# Redesigning a minibinder against a putative maleylacetoacetate isomerase

The target, a putative maleylacetoacetate isomerase from Xenorhabdus bovienii: MTTPSSDSQKKNWYAHWIKVGLGAVERLLEKNNSGNYCVGDQVTLADCFLIPQWANALRMECELSHYPRCQKVYQHCSALPEFIVAAPENQPGFIAP

The starting 63-residue minibinder: DDDDDDDVDDLIRNALISMRRLARSVPVKVSSDDQEIVLEILRAFFPSGGIDPESFLKLILKS

Predicted starting complex, target first:
């Protein structure tokens, strides 16, 4: 079997810190009695940061069962037009070469 | 670029780009509750520090 690459070490490092941060966020969402958004009932700055980080956690296959409030916010917000339109690959009106 | 790689460096870069674009293009409130949450998310990028999360957030939002 091949020796793990430095990429595996970076992946483990990032996954660890993602989960540390999501744990803290989960407690903050509980304190705020969150629903479909991190704070209140409309998009705020917190959602703008949570959704991309959660997407990275999914791509890295992190175990995310411990963050149900974060998951709920992600599932709701990632489908909103604001988040879909802001995605890099979906920017309208840019002239291709 | 059309890069779909799962490289950790690319994942981090793509997340930061998306976070900045969302924060600048969506009319969002910046409450103390929001800042607490954002800073905890950003710690994943800077756990041992060089730049503290508040300084990084300001750089992302201003550029």

The site is mostly helical. Target Leu45, Phe49 and Pro52 form a hydrophobic middle beside polar Gln53, with Phe83 and Ala86 on one flank and Lys10, Lys11 and Tyr14 on another. The binder covers it mainly with its first two helices and their connecting loop.

All structures here are computed, as is every verdict on whether binding improves, weakens or holds; nothing is measured. Each design is made from the incumbent, the best so far, and compared with it. Residues are the binder's unless introduced as the target's.

## 1. Ile12Trp + Asp34Glu

Ile12, in helix 1, rests on target Tyr14. Asp34, in helix 2, hydrogen-bonds to target Thr44 and the backbone of target Ala46. The design underperforms in silico. Trp12 additionally reaches target Gln53, but Glu34 keeps only a contact with target Val39, and the binder shifts. Either larger side chain may fit poorly.

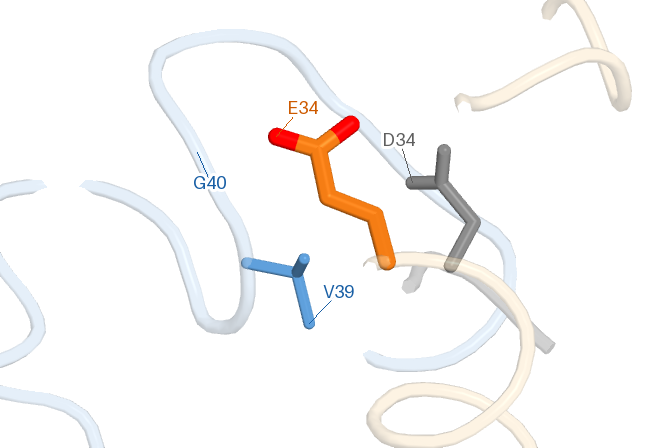
Asp34Glu near target Val39 and Gly40, with the old binder laid onto the new pose, the old side chain gray, the new orange and target residues blue. In every panel, a dashed line is a polar contact in that particular model; the text follows the consensus of the predictions, so the two can differ.

## 2. Asp4Tyr + Ile17Thr + Arg21His + Leu22Tyr

Of these helix 1 residues, only Leu22 is firmly engaged, among target Cys48, Pro52, Phe83 and Ala86. In silico, the combination underperforms. Tyr22 adds target Ile51 and Ala87, yet the binder moves and Asp34 leaves target Thr44. The ring may be accommodated at the expense of contacts elsewhere.

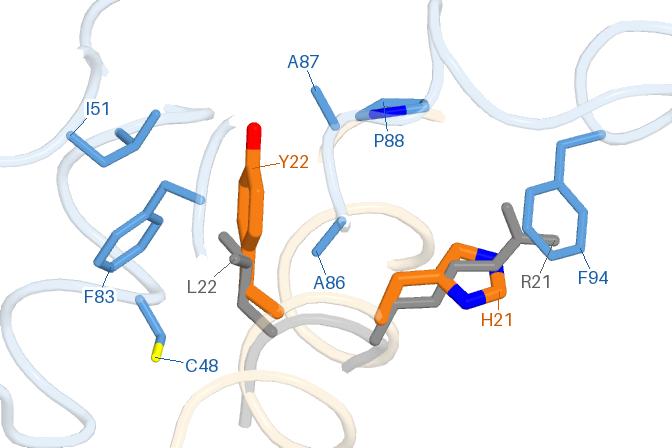
Leu22Tyr and Arg21His with target Cys48, Ile51, Phe83, Ala86 and Ala87.

## 3. Val8Tyr + Arg21Leu + Glu40Ser + Ala44Leu

Val8 lies against target Lys10, Lys11 and Tyr14, while Arg21 skims the rim. Glu40 touches target Ala24, and Ala44 nestles among target Tyr14, Trp17 and Ile18. This design underperforms badly in silico. Leu44 trades those neighbors for target Gly21, Tyr8 loses target Lys11, and Asp9 loses its salt bridge to target Lys10. Crowding at position 44 is one plausible cause.

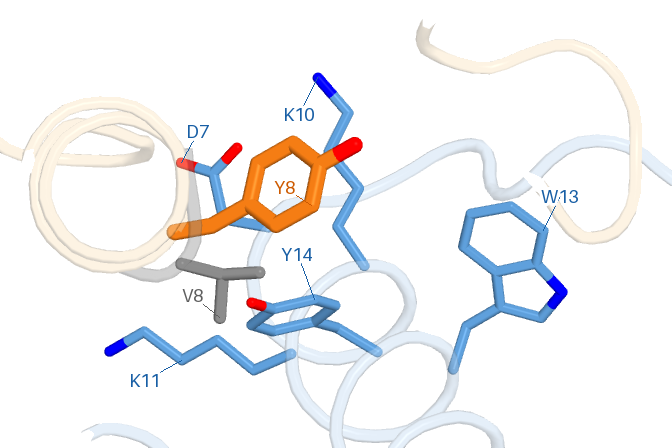
Val8Tyr beside target Lys10, Lys11 and Tyr14.

## 4. Leu11Ile + Arg21Tyr

In helix 1, Leu11 contacts target Asn56, Arg59 and Met60, and Arg21 grazes target Ala86 and Gln91. The pair underperforms in silico. Tyr21 settles on target Ala86, but Ile11 misses target Met60, and the shifted binder separates Asp34 from target Thr44. Isoleucine branches nearer the backbone, which may limit its reach.

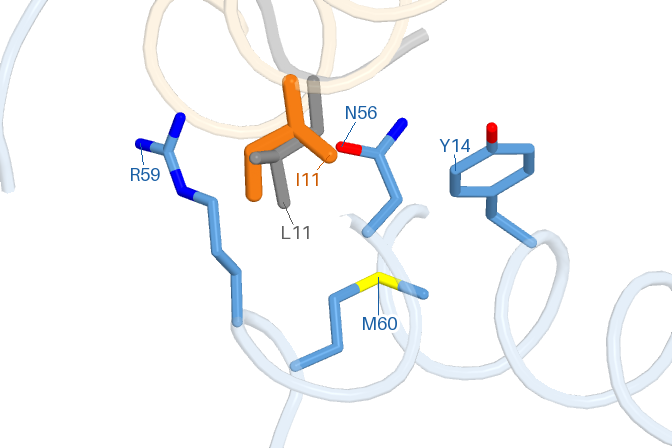
Leu11Ile among target Tyr14, Asn56, Arg59 and Met60.

## 5. Arg21Lys + Ser25Ala + Asp34Val + Ser48Ala

Asp34 hydrogen-bonds to target Thr44 and Ala46, Arg21 is marginal, and neither serine has a steady partner. The design ties with the incumbent in silico and is not kept. Val34 lies against target Val39, Thr44, Leu45 and Ala46, Lys21 hydrogen-bonds to target Gln91, and Ala48 meets target Trp13. The aspartate's hydrogen bonds seem replaceable, although the other substitutions may be compensating.

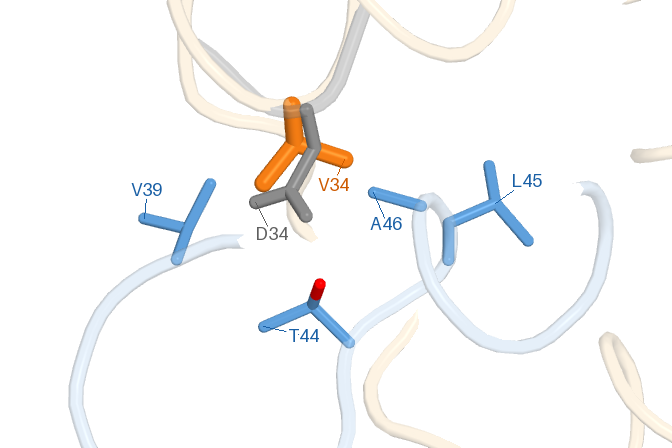
Asp34Val with target Val39, Thr44, Leu45 and Ala46.

## 6. Val8Trp + Met19Tyr + Ile41Val + Ala44Tyr

Met19 and Ile41 converge from separate helices on target Phe49 and Gln53, while Val8 and Ala44 both touch target Tyr14. The result underperforms severely in silico, and the binder cannot be placed reliably. Three new aromatics may overfill the interface while valine shortens a central side chain.

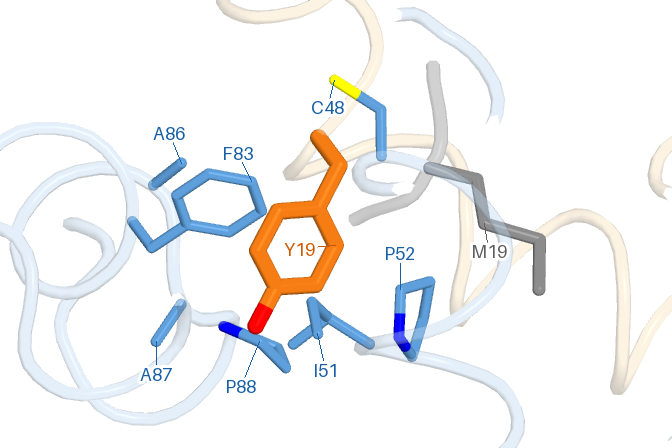
Met19Tyr, shown with target Cys48, Ile51, Pro52 and Phe83.

## 7. Val26Leu + Phe45Asp

Loop residue Val26 touches target Val43 and Glu82; Phe45, in helix 2, leans on target Tyr14. This design outperforms the incumbent in silico, and both substitutions carry forward. Leu26 contacts target Glu82 and Phe83, and Asp45 hydrogen-bonds to target Tyr14 and Gln53. A carboxylate plausibly suits those hydroxyl and amide donors, and leucine has more hydrophobic reach, but their contributions cannot be separated.

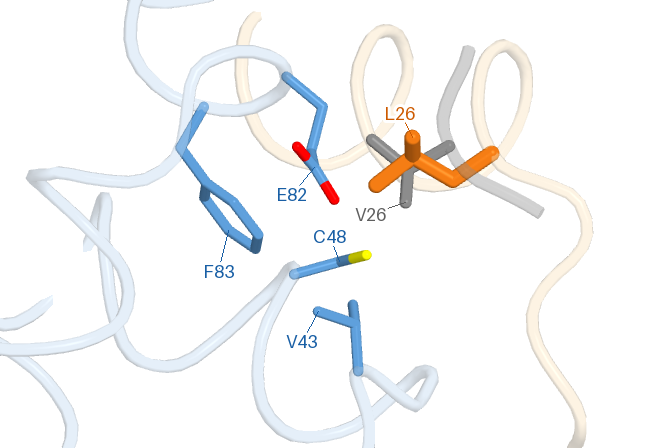
Val26Leu near target Val43, Cys48, Glu82 and Phe83.

## 8. Val30Pro + Asp45Gln

Val30, in the loop, touches target Leu45, and Asp45 bridges target Tyr14 and Gln53. Changing them underperforms in silico. Pro30 preserves its contact, but Gln45 bonds only to target Gln53, and Leu11 loses its backbone hydrogen bond to target Asn56. The short, charged aspartate may fit better, or proline may strain the loop.

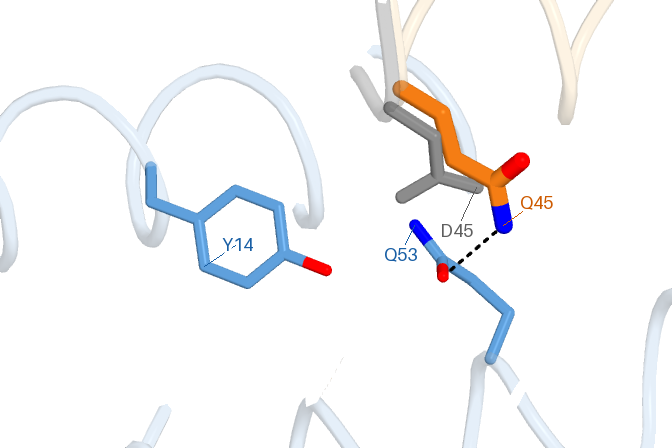
Asp45Gln with target Tyr14 and Gln53.

## 9. Val28Asp + Ile37Trp

Val28 lines the loop against target Val43, Thr44 and Leu45; Ile37, in helix 2, sits among target Val25, Leu28 and Ala46. The design underperforms by a wide margin in silico. Asp28 disengages, Trp37 meets target Leu28, Asn32 and Val39, and the displaced binder loses the backbone hydrogen bond between Lys29 and target Leu45. Charge on a nonpolar patch and excess bulk are both likely liabilities.

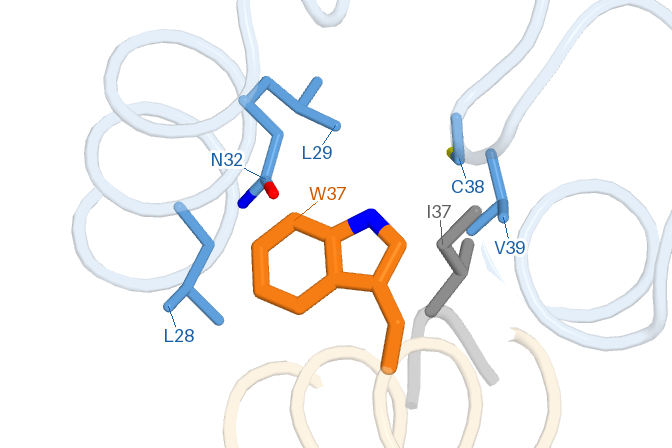
Ile37Trp near target Leu28, Asn32 and Val39, with the old binder laid onto the new pose.

## 10. Ala15Val + Leu22Gly + Ile37Lys + Ile41Met

Ala15 brushes target Pro52, and Leu22 fits between that proline and target Phe83. Ile37 and Ile41 share target Val25. In silico the design underperforms drastically, with no dependable binding geometry. Glycine removes a hydrophobic anchor and lysine brings charge to a nonpolar surface, either of which could be responsible.

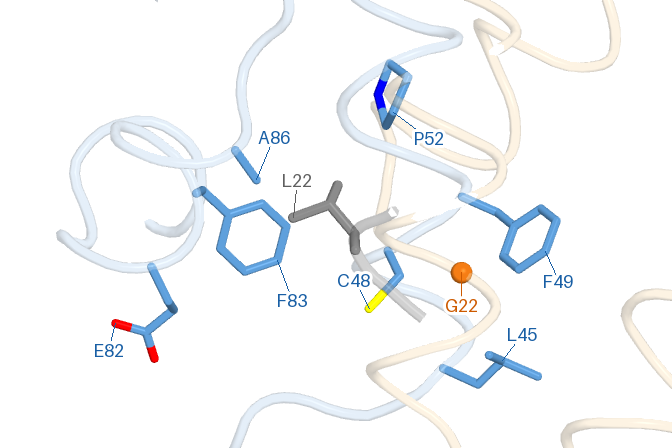
Leu22Gly laid onto the earlier design's pose, near target Cys48, Pro52, Phe83 and Ala86.

## 11. Arg21Pro + Lys29Pro + Asp33Lys + Ile60Val

Arg21 grazes target Gln91, and Lys29 pairs its backbone with target Leu45. Asp33 touches target Val39, and Ile60, in helix 3, touches target Phe49. The set underperforms in silico. Lys33 adds target Asn32 and Val60 keeps its partner, but neither proline holds a contact, and Leu11 leaves target Asn56. Proline may distort helix 1.

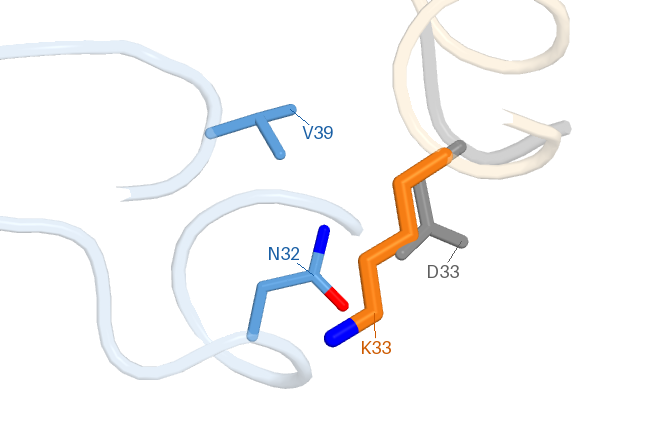
Asp33Lys beside target Asn32 and Val39.

## 12. Asp10Ile + Met19Gln + Asp34Leu + Ile60Val

Asp10 has no steady partner, Met19 and Ile60 share target Phe49, and Asp34 bonds to target Thr44 and Ala46. This variant underperforms in silico. Ile10 finds target Ile95 and Gln19 hydrogen-bonds to the backbone of target Phe49. However, Leu34 offers only packing, Val60 disengages, and the bonds to target Leu45 and Gln53 disappear. These scattered losses probably outweigh the gains.

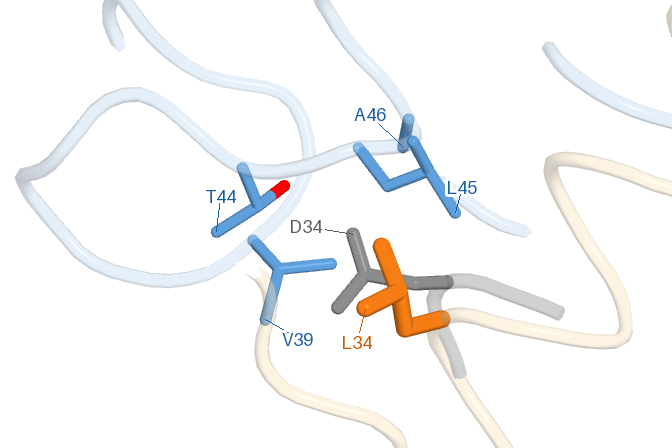
Asp34Leu with target Val39, Thr44, Leu45 and Ala46.

## 13. Leu11Lys + Leu22Gln + Asp34Asn + Ala44Arg

Leu11 meets target Met60, Leu22 target Phe83, Asp34 target Thr44, and Ala44 target Trp17 and Ile18. The design underperforms heavily in silico, and no trustworthy complex emerges. Putting polar or charged groups at three nonpolar positions is a likely cause.

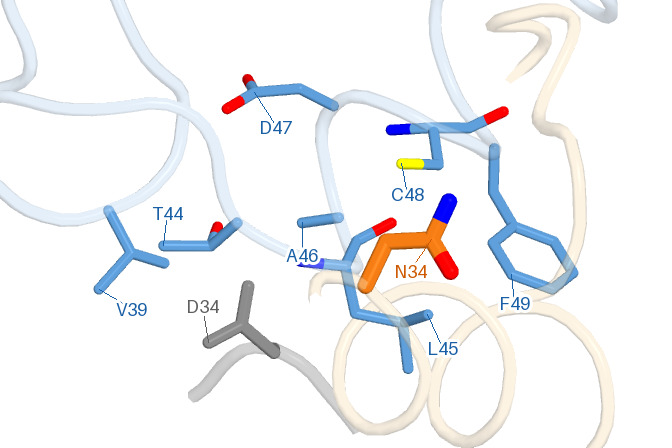
Asp34Asn laid onto the earlier design's pose, near target Val39, Thr44, Leu45 and Ala46.

## 14. Asp7Glu + Leu11Met + Ser18Tyr + Val38Ala

Binder Asp7 has no steady partner, and Leu11 contacts target Asn56, Arg59 and Met60. Ser18, in helix 1, touches target Pro52 and Pro88; Val38, in helix 2, touches target Leu45 and Phe49. The design outperforms in silico and becomes the incumbent with all four substitutions.

Tyr18 adds target Ile51, Phe83, Ala86 and Ala87 and hydrogen-bonds to the backbone of target Phe83. Glu7 forms a salt bridge with target Lys11, Met11 adds target Tyr14, and Ala38 retains target Phe49. Tyrosine appears to fill a hollow that serine leaves open, though its contribution is not isolated.

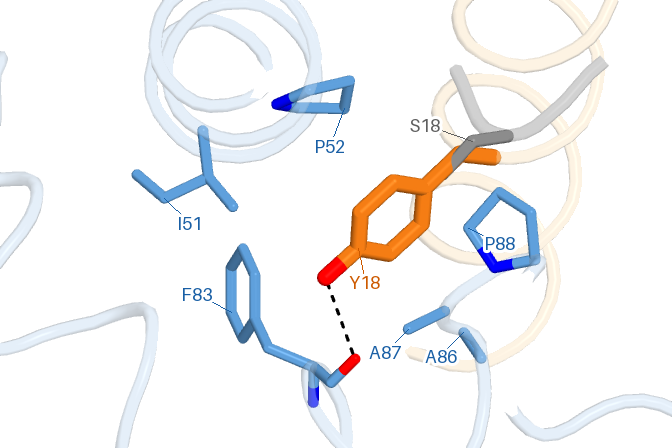
Ser18Tyr among target Ile51, Pro52, Phe83, Ala86, Ala87 and Pro88.

## 15. Asn14Arg + Lys29Pro + Pro47Lys + Ser48Val

Asn14 touches target Pro88, and Lys29 bonds to target Leu45. After helix 2, Pro47 lies against target Trp13 and Trp17, and Ser48 against target Tyr14. In silico, this design underperforms sharply. Pro29 keeps the backbone bond here and Val48 adds target Trp17, but Arg14 disengages and Glu7 loses its salt bridge. Lys47 gives up both packing and a backbone hydrogen bond with target Trp13, suggesting that proline's rigid ring suits this aromatic patch.

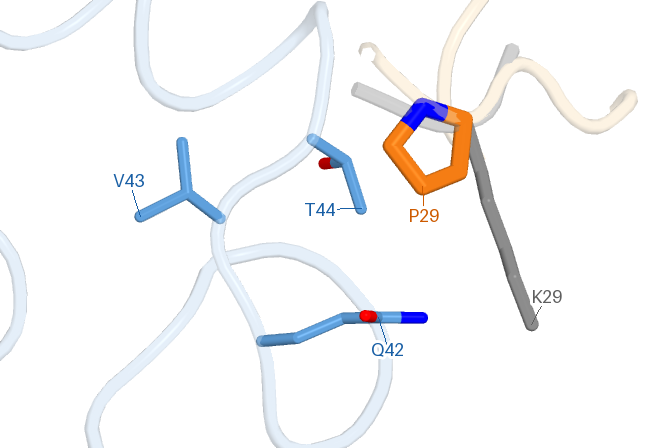
Lys29Pro beside target Gln42, Val43 and Thr44.

## 16. Asp4Tyr + Val8Asp + Ile12Gln + Ser48Val

Asp4 sits by the like-charged target Asp7, while Val8, Ile12 and Ser48 surround target Tyr14. The combination greatly underperforms in silico. None of the new residues makes firm contact, and the salt bridges to target Lys10 and Lys11 vanish. Polar groups at 8 and 12 probably loosen the start of helix 1.

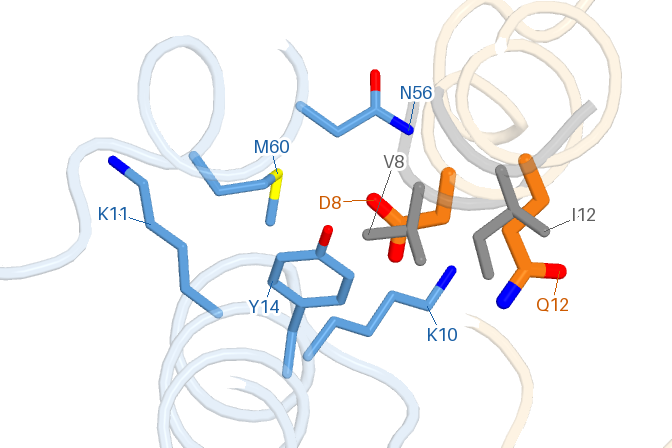
Val8Asp and Ile12Gln with target Lys10, Lys11, Tyr14, Asn56 and Met60.

## 17. Asp5Tyr + Arg21Trp

Asp5 just reaches target Lys10, and Arg21 now rests on target Ala86 and Gln91. The pair underperforms the incumbent in silico. Tyr5 finds target Pro97, while Trp21 keeps only target Gln91. These small contact changes do not clearly explain the result.

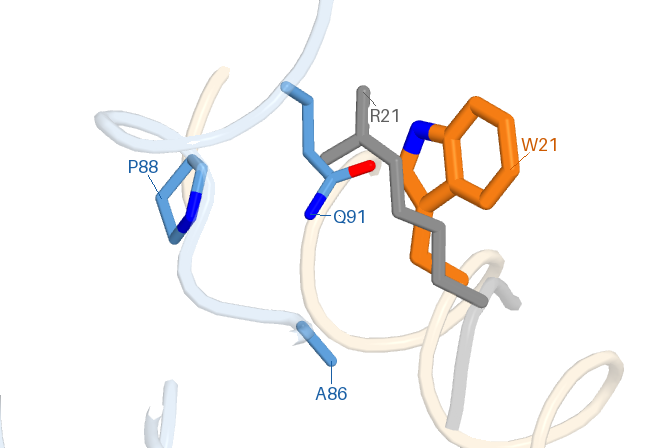
Arg21Trp near target Ala86, Pro88 and Gln91.

## What this target wants

The best overall is design 14, which far outperforms the start in silico and has a confidently predicted interface. It carries Asp7Glu + Leu11Met + Ser18Tyr + Val26Leu + Val38Ala + Phe45Asp.

Its sequence: DDDDDDEVDDMIRNALIYMRRLARSLPVKVSSDDQEIALEILRADFPSGGIDPESFLKLILKS

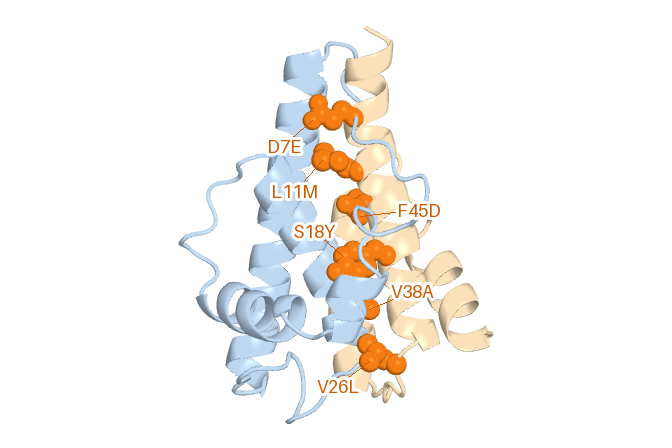
The final complex, with the target pale blue, the binder pale orange and side chains differing from the start as orange spheres.

Because substitutions always come in groups, preferences at single positions are inferences. The predictions favor nonpolar side chains at binder positions 19, 22, 37 and 41 over the target's hydrophobic middle, and at 8, 11 and 12 around target Tyr14. They favor tyrosine at 18 and leucine at 26 beside target Phe83, small residues at 38 and 44, and proline at 47 against the target's tryptophans. Among polar contacts, they favor Asp45 by target Gln53, acids at 7 and 9 facing the target's lysines, and backbone pairing between Lys29 and target Leu45, next to a nonpolar Val28. Position 34 keeps aspartate, though valine is tolerated in one combination.

The predictions disfavor charged or polar replacements at the nonpolar anchors, large aromatics at 8, 12, 22, 37 or 44, and proline within helix 1.